The target is an AAA-ATPase.

Target sequence: MGAVTLVGDRQTGKTHGLLAVAVADAIRGRRVVYQAQTLTVAYDHMRDVAEMIPETLIRRVSRTNGKYRIELFNGGVVWFRSHGQEALPASRRIDTYLLDDWASSWVPKAASAAEFLYVAQMAEDA

Starting minibinder sequence: MFKMTVFQKLKGAKAKYDVEIEPSEDGDGDILRLIITATVKEDDSDEEKEKELEAEVEDDPMSLHGKLQDLFYDAVFKNLGVKEIER

Predicted complex (target, then binder):
């Protein structure tokens, strides 16, 4: 099924763990936000997630002006955003919020409101 | 080893999970070892309760996520006794 290895020997292993959660929750019909340090990184990971989800489940992939998201036919959705973005354009209800490489002691308001908030530690130097 | 912290909002409580994920020594790279330490604080109490659970799981997204959810549930509701309110 998903042939993606979650645990790697590279500095991206934490990120793949978060992407696995995004895939699984979206397939279960949940609304997910994935937030990376930059929009470029977020876009790269949207491609990764889209490759991990069976094409037949994907209703739409949108990349309009940095508003990246993957919508599934079952109502599941993953938004891909940068640390600099705060508000979601469509909905206040987020089931799972994924913060990658987060170093601050505070979290976005939408993240603190989610049922599940996953925080991956800031990556250390190699 | 990969680490993440998960926060879960419960009805009447908050849970925090410190998650460690690493390759299993017994596996050929296809099996992950999960260690979670769950900390729960109920809204009406000053006491925090803590429990550590460990499991192995296949290295794929659906298996990992499902096992994590099972461990979170077991830690909070079966081991730490947080009341689950249905309906």
């Amino acid at each position: 099924m998903g042939a993606v290895t979650l645990v790697g020997d590279r500095q991206t292993g934490k990120t793949h763990g978060l992407l696995a959660v995004a895939v699984a929750d979206a397939i279960r019909g949940r609304r997910v936000v994935y937030q990376a340090q930059t929009l470029t990184v977020a876009y790269d990971h949207m491609r990764d997630v889209a490759e991990m989800i069976p094409e037949t489940l994907i209703r739409r992939v949108s990349r309009t002006n940095g508003k990246y998201r993957i919508e599934l036919f079952n109502g599941g959705v993953v938004w891909f955003r940068s640390h600099g973005q705060e508000a979601l354009p469509a909905s206040r209800r987020i089931d799972t919020y994924l913060l990658d490489d987060w170093a601050s002691s505070w979290v976005p308001k939408a993240a603190s409101a989610a049922e599940f908030l996953y925080v991956a530690q800031m990556a250390e130097d190699a | 080893m990969f680490k993440m912290t998960v926060f879960q909002k419960l009805k009447g409580a908050k849970a925090k999970y410190d998650v460690e994920i690493e390759p299993s020594e017994d596996g050929d790279g296809d099996i992950l070892r999960l260690i979670i330490t769950a900390t729960v604080k109920e809204d009406d109490s000053d006491e925090e309760k803590e429990k550590e659970l460990e499991a192995e799981v296949e290295d794929d997204p659906m298996s990992l996520h499902g096992k994590l959810q099972d461990l979170f549930y077991d830690a909070v509701f079966k081991n730490l006794g947080v009341k689950e309110i249905e309906r």

All structures and binding outcomes described here are computed, not measured.

## Candidate 1: P61R

In the binder's helix, P61 rests against target A20 and M52. What does P61R do?

It is predicted to impair binding and is dropped. Arginine reaches the same residues, so the contacts do not explain the loss, though a long, charged side chain may suit this nonpolar patch poorly.

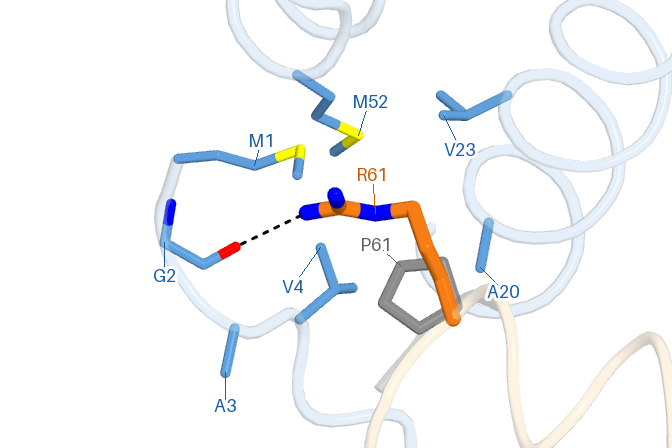
P61R near target A20, V23 and M52, with the old side chain gray, the new one orange and target residues blue. The close-ups each come from a single predicted structure, whose polar contacts are dashed; the text follows the consensus of the predictions, so the two can differ.

## Candidate 2: F2L, Q8K, F72M

On the binder's first strand, F2 touches target G13 and K14, while Q8 shares target F116 with the helix residue F72. How do F2L, Q8K and F72M fare together?

The calculation strongly disfavors them, so the starting design stays. L2 meets target K14 and G17, and K8 adds a salt bridge to target E115, but M72 only grazes target F116 and Y118. Binder D59 and L64 also lose interactions with target L6. Lost packing may outweigh the new charge pair.

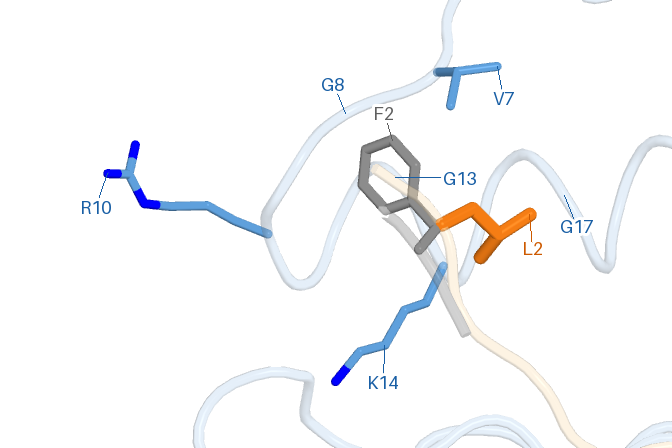
F2L beside target G13, K14 and G17.

## Candidate 3: V6S, K9R, D60L

Binder V6 lies against target Y118, K9 touches target A113 and pairs backbones with E115, and loop residue D60 brushes target L6. What follows from V6S, K9R and D60L?

The set is expected to reduce affinity greatly and is discarded. No reliable bound arrangement emerges. Losing valine's nonpolar surface could contribute, but the mutations cannot be separated.

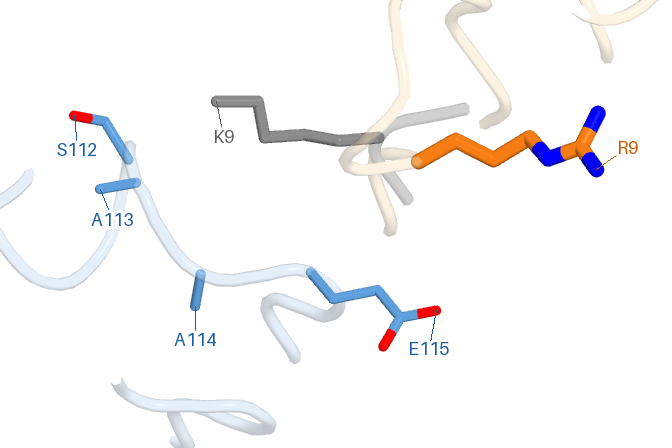
K9R overlaid on the earlier pose, near target A113 and E115.

## Candidate 4: P23T, V57S

P23, on the binder's second strand, touches target V7, while V57, on the fourth, has no lasting target contact. What is the effect of P23T with V57S?

The pair is predicted to improve binding and is carried forward. Neither new residue contacts the target steadily, but binder F2 gains target G17 and binder P61 gains target V23. The benefit may be indirect, through how the binder settles.

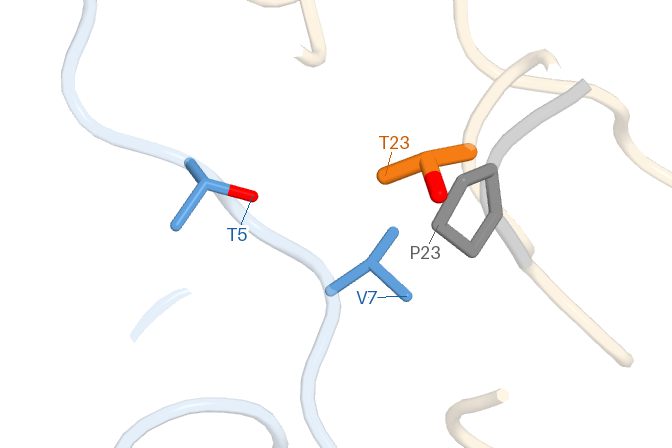
P23T with target T5 and V7.

## Candidate 5: F7T, K9N, Q69L

Binder F7 pairs backbones with target L117 and lies against L117 and V119. Binder K9 pairs with target E115, and helix residue Q69 hydrogen-bonds to target Y118. What happens with F7T, K9N and Q69L?

They are predicted to be highly deleterious and are not kept. The complex cannot be modelled with confidence. Backbone pairing needs no particular side chain, so the missing aromatic ring is a plausible but unisolated cause.

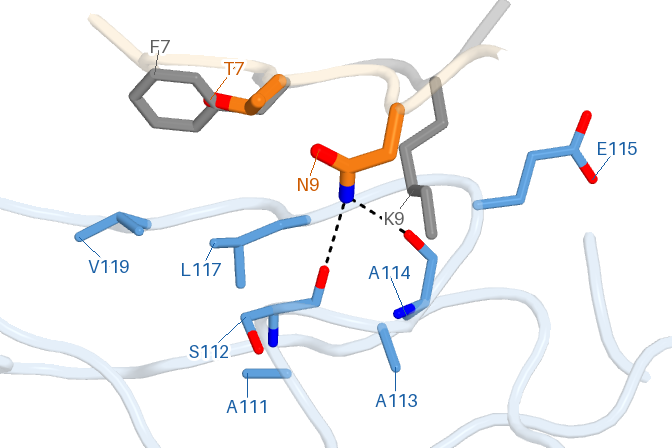
K9N and F7T near target E115, L117 and V119.

## Candidate 6: E42F, H65S, Q69L

E42, on the binder's third strand, has no steady target contact. Helix residue H65 touches target V21, A24, D25 and R28, hydrogen-bonding to the last two, and Q69 bonds to target Y118. How do E42F, H65S and Q69L compare with the best design so far?

The calculation favors them, and all are adopted. F42 makes no steady contact, S65 hydrogen-bonds to target R28, L69 leans on target F116, and binder F72 gains target Y118. Better nonpolar coverage of these rings may explain the gain. Q69L also appeared in candidate 5, so a group's outcome need not describe each member.

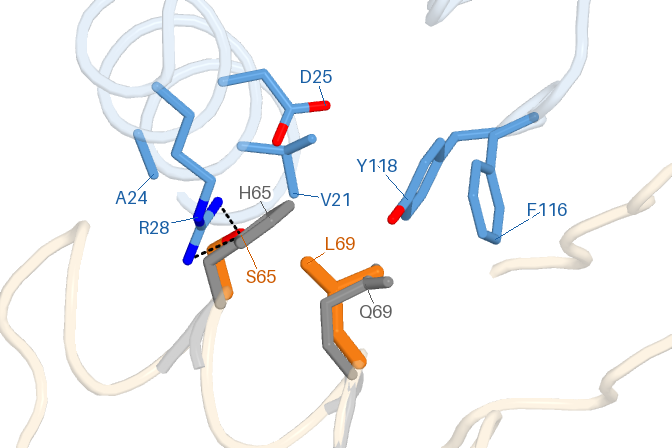
H65S and Q69L with target D25, R28, F116 and Y118.

## Candidate 7: M1E, F2M, L69R

Binder M1 has no stable target partner, F2 covers target G13, K14 and G17, and L69 touches target F116. What do M1E, F2M and L69R bring?

They are expected to reduce affinity and are set aside. E1 stays unengaged and M2 keeps its predecessor's contacts. R69 retains target F116 and forms a salt bridge with D25, but repulsion from nearby target R28 and R30 may outweigh that attraction.

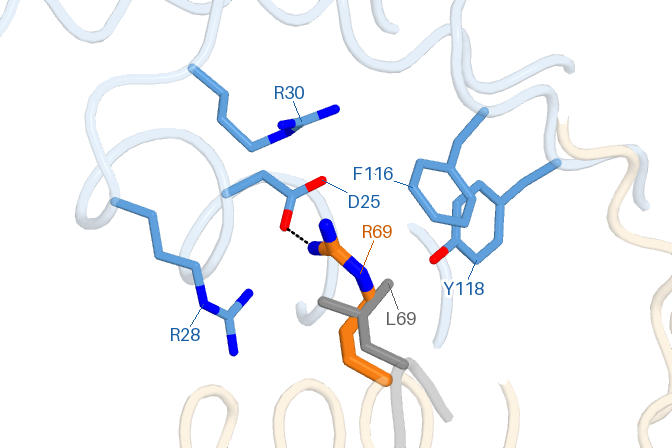
L69R among target D25, R28, R30 and F116.

## Candidate 8: F2L, F7Q, M62Q

Binder F2 meets target G13, K14 and G17, F7 meets target L117 and V119, and helix residue M62 meets target A24, I27 and R28. Where do F2L, F7Q and M62Q lead?

This candidate is predicted to impair binding severely and is dropped. L2 loses target G17, Q7 keeps its backbone pairing but loses target V119, and Q62 only skims its neighbors. Binder F72 also leaves target Y118. Thinner packing at several sites is the likely cost.

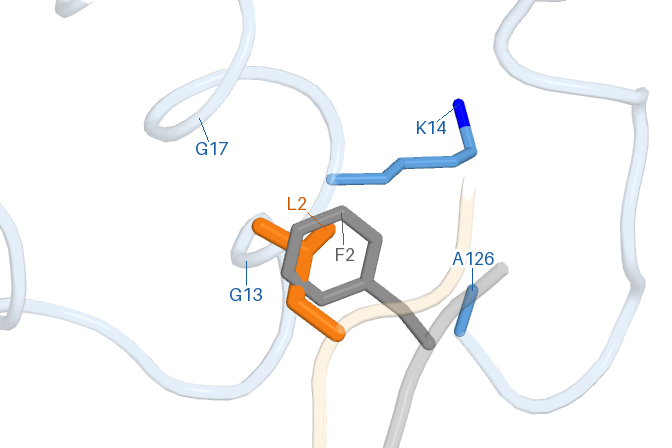
F2L near target G13, K14 and G17.

## Candidate 9: V6L, F7E, L69M

Binder V6, F7 and L69 all contact the target strand spanning F116 to V119. How does the design respond to V6L, F7E and L69M?

A large loss of affinity is expected, and none is retained. No dependable pose is found. One suspect is glutamate's charge beside the nonpolar target L117 and V119.

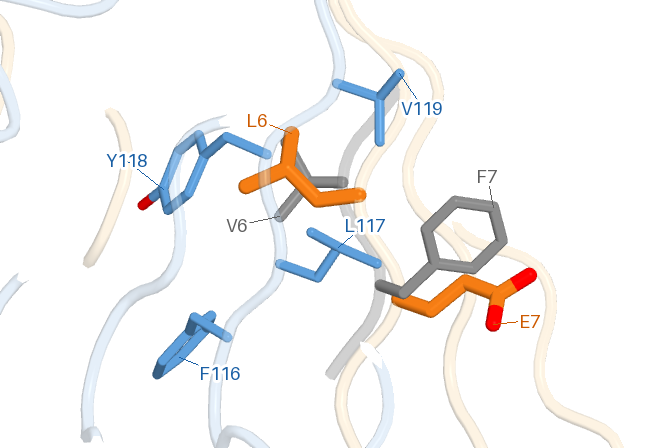
F7E and V6L overlaid on the earlier pose, along target F116 to V119.

## Candidate 10: F2Q

The ring of binder F2 sits against target G13, K14 and G17. What does F2Q alone do?

It is predicted to be beneficial and joins the best design so far. Q2 hydrogen-bonds to the backbone of target T15 and G17 and touches H16, although binder K9 loses target A113. An amide can both donate and accept hydrogen bonds, which probably suits this accessible backbone better than a nonpolar side chain does.

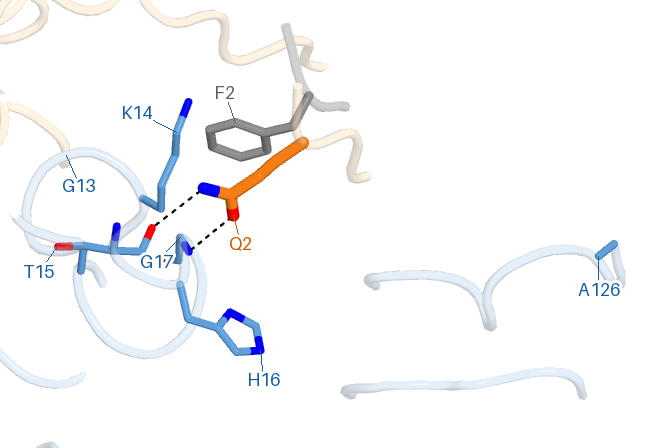
F2Q beside target T15, H16 and G17.

## Candidate 11: T23V, L69I

Binder T23 now hydrogen-bonds to target K14, and L69 rests on target F116. What comes of T23V and L69I, which roughly preserve size?

They are strongly disfavored by the calculation and left behind, with no trustworthy pose to inspect. Valine lacks threonine's hydroxyl, and isoleucine branches closer to the backbone than leucine. Either difference could matter.

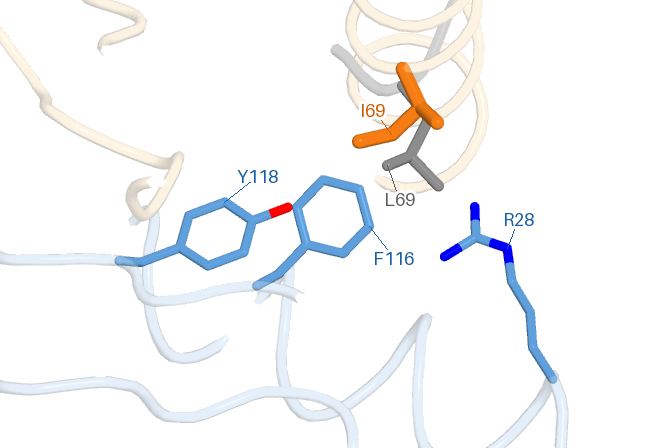
L69I overlaid on the earlier pose, near target R28, F116 and Y118.

## Candidate 12: K3M, M4L

On the binder's first strand, K3 grazes target A120, and M4 nestles against target G17, L18 and Y118. How do K3M and M4L fare?

The pair is predicted to be deleterious and is not adopted. M3 brushes target K14, while L4 meets target K14, L18 and A120. The binder shifts, and its Q2 loses the hydrogen bonds to the target backbone, suggesting that flexible methionine helps position the strand.

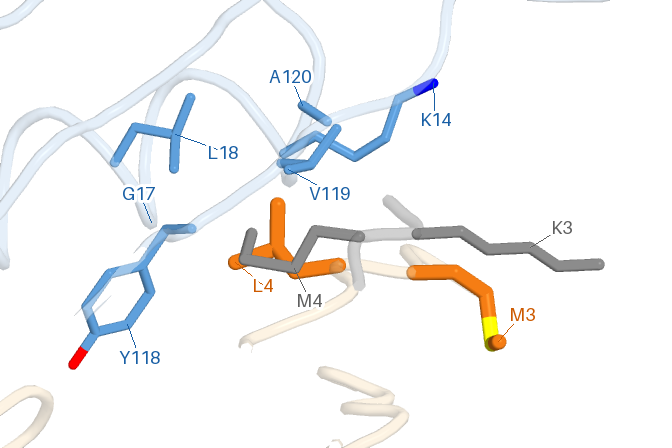
M4L and K3M with target K14, L18, Y118 and A120.

## Candidate 13: V6W, D28Y

Binder V6 touches target Y118, while loop residue D28 has no persistent contact. What results from V6W and D28Y?

They are predicted to impair binding greatly and are discarded. The binder's placement is uncertain, but tryptophan may be too bulky for valine's site.

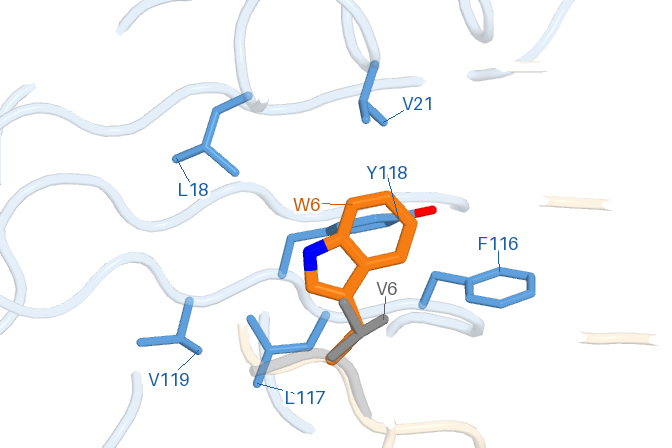
V6W overlaid on the earlier pose, near target L18, V21 and Y118.

## Candidate 14: P61G, L69K

Binder P61 now contacts target A20 and V23, and L69 contacts target F116. What do P61G and L69K change?

The calculation heavily disfavors the pair, so neither stays. G61 makes only glancing contacts. K69 keeps target F116 and pairs with D25 but, like arginine earlier, approaches target R28 and R30. Lost packing and charge repulsion may both contribute.

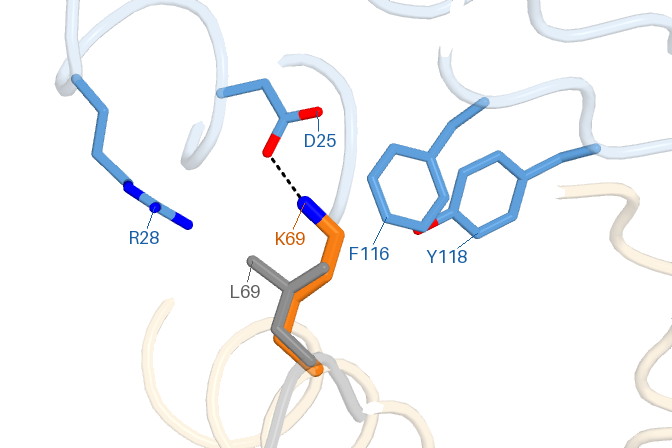
L69K with target D25, R28 and F116.

## Candidate 15: K9W

Binder K9 pairs with target E115 through the backbone. What happens when K9W replaces its side chain?

This mutation alone is expected to reduce affinity sharply, so lysine remains. No convincing complex is obtained. The large ring may crowd the neighboring target loop, or lysine's charge may help near acidic target E115.

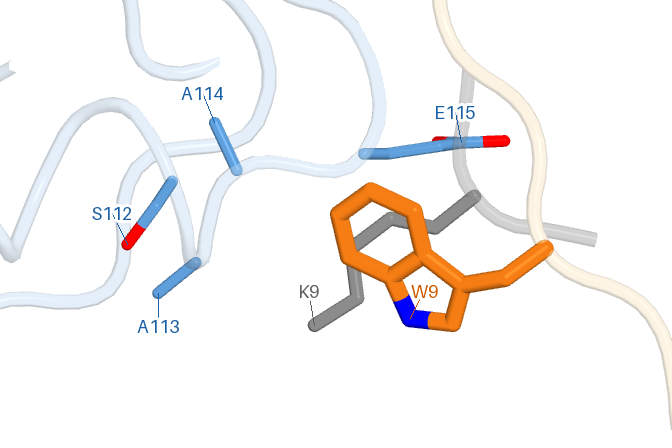
K9W overlaid on the earlier pose, beside target S112 to E115.

## Candidate 16: Q2F, P61G, M62D

Binder Q2 bonds to target T15 and G17, while P61 and M62 cover target A20, V23, A24, I27 and R28. How do Q2F, P61G and M62D perform?

They are predicted to be very deleterious and are dropped. F2 returns to target G13, K14 and G17, G61 pairs backbones with target V4, and D62 forms a salt bridge with target R28. Binder M4 loses target G17 and L18. The new interactions apparently cannot replace glutamine's bonds and the nonpolar packing.

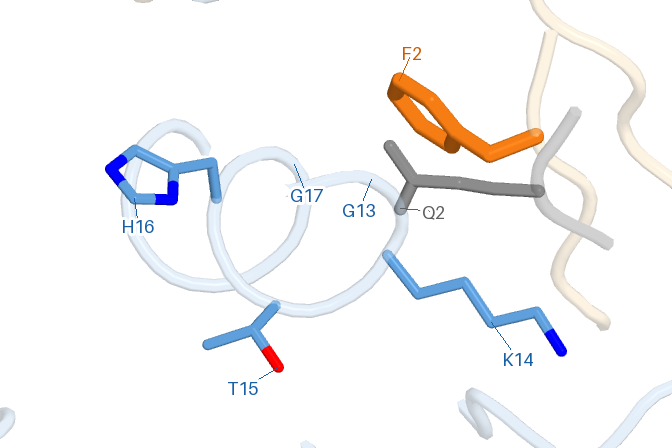
Q2F along target G13 to G17.

## Candidate 17: K3R

Binder K3 makes only light contact with target A120. What is the effect of K3R?

It is predicted to be neutral and is not carried forward. R3 skims target A120 and Q121, and binder T23 gains packing against target K14. Keeping the same charge at a peripheral site probably changes little.

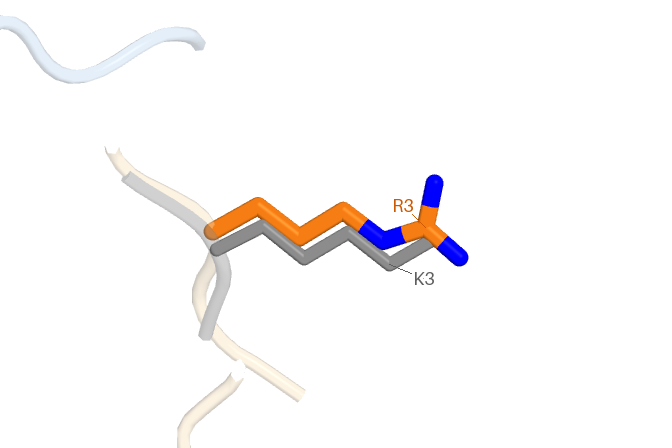
K3R, with no target residue close enough to draw.

## Candidate 18: D30K

D30, in a binder loop, has no steady target partner. What does the charge reversal D30K do?

Affinity is expected to stay about the same, and aspartate is kept. K30 merely brushes target T5, so it likely lies too far out to matter.

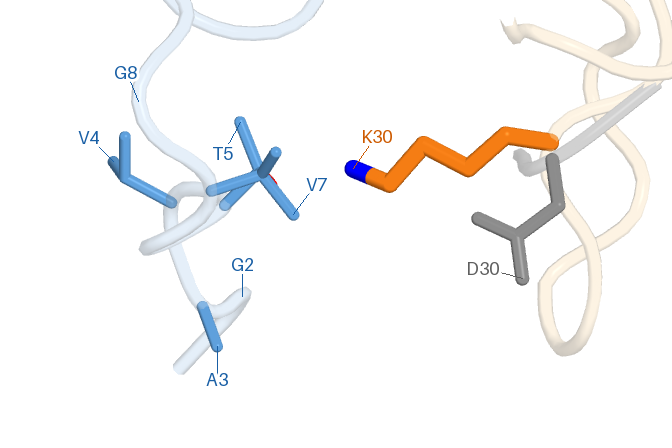
D30K with target V4, T5 and V7.

## Candidate 19: M4Y, M62Y

Binder M4 touches target G17, L18 and Y118, and M62 touches target A24, I27 and R28. What follows from M4Y and M62Y?

The pair is predicted to impair binding severely and is rejected. Y4 bonds to the backbone of target K14 but leaves Y118, and Y62 lies against target V23 and I27. As in candidate 12, the binder shifts and its Q2 loses its hydrogen bonds, again suggesting that methionine's shape matters at position 4.

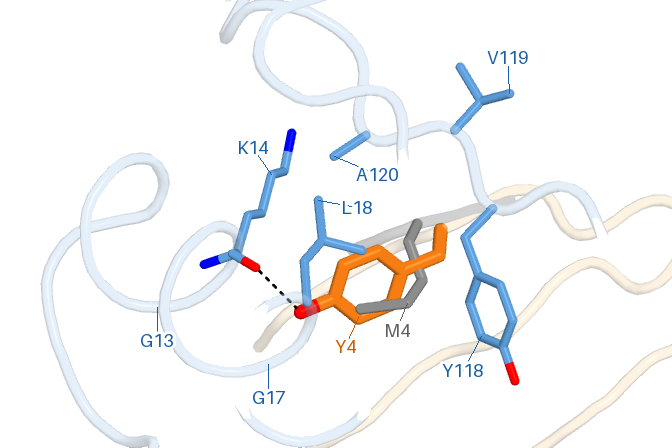
M4Y near target K14, G17, L18 and A120.

## What the predictions favor

The best design overall is candidate 10, carrying F2Q, P23T, E42F, V57S, H65S and Q69L. It is predicted to bind far better than the starting design, and its interface is modelled with confidence.

Final sequence: MQKMTVFQKLKGAKAKYDVEIETSEDGDGDILRLIITATVKFDDSDEEKEKELEAESEDDPMSLSGKLLDLFYDAVFKNLGVKEIER

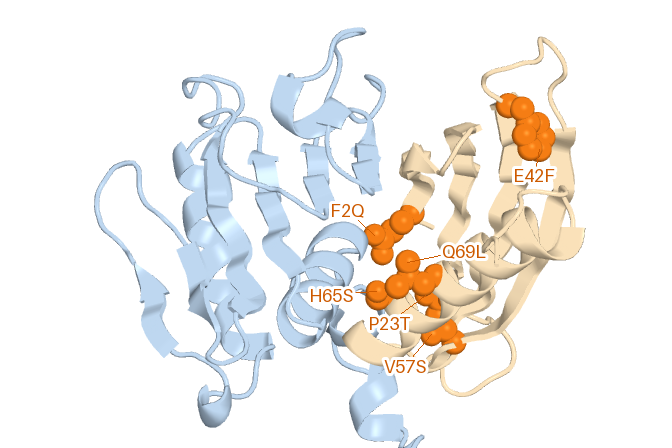
The final complex, with the target pale blue, the binder pale orange and side chains that differ from the start as orange spheres.

The predictions favor a binder strand whose T5, F7 and K9 pair backbones with target V119, L117 and E115. Along it, they prefer glutamine at 2 to bond with the target backbone, flexible methionine at 4, compact valine at 6 and phenylalanine at 7. Nearby, binder T23 offers a hydroxyl to target K14.

On the binder's helix, they favor nonpolar P61 and M62 against the target helix, small polar S65 beside target R28, and hydrophobic L69 and F72 over target F116. Many of these preferences are inferred from grouped mutations.

The predictions argue against arginine at binder position 61, tryptophan at 6 or 9, polar replacements at 7 or 62, and positive charge at 69. Every candidate that shows a new salt bridge is disfavored overall, so a charge pair appears to be a poor trade for existing packing and backbone hydrogen bonds.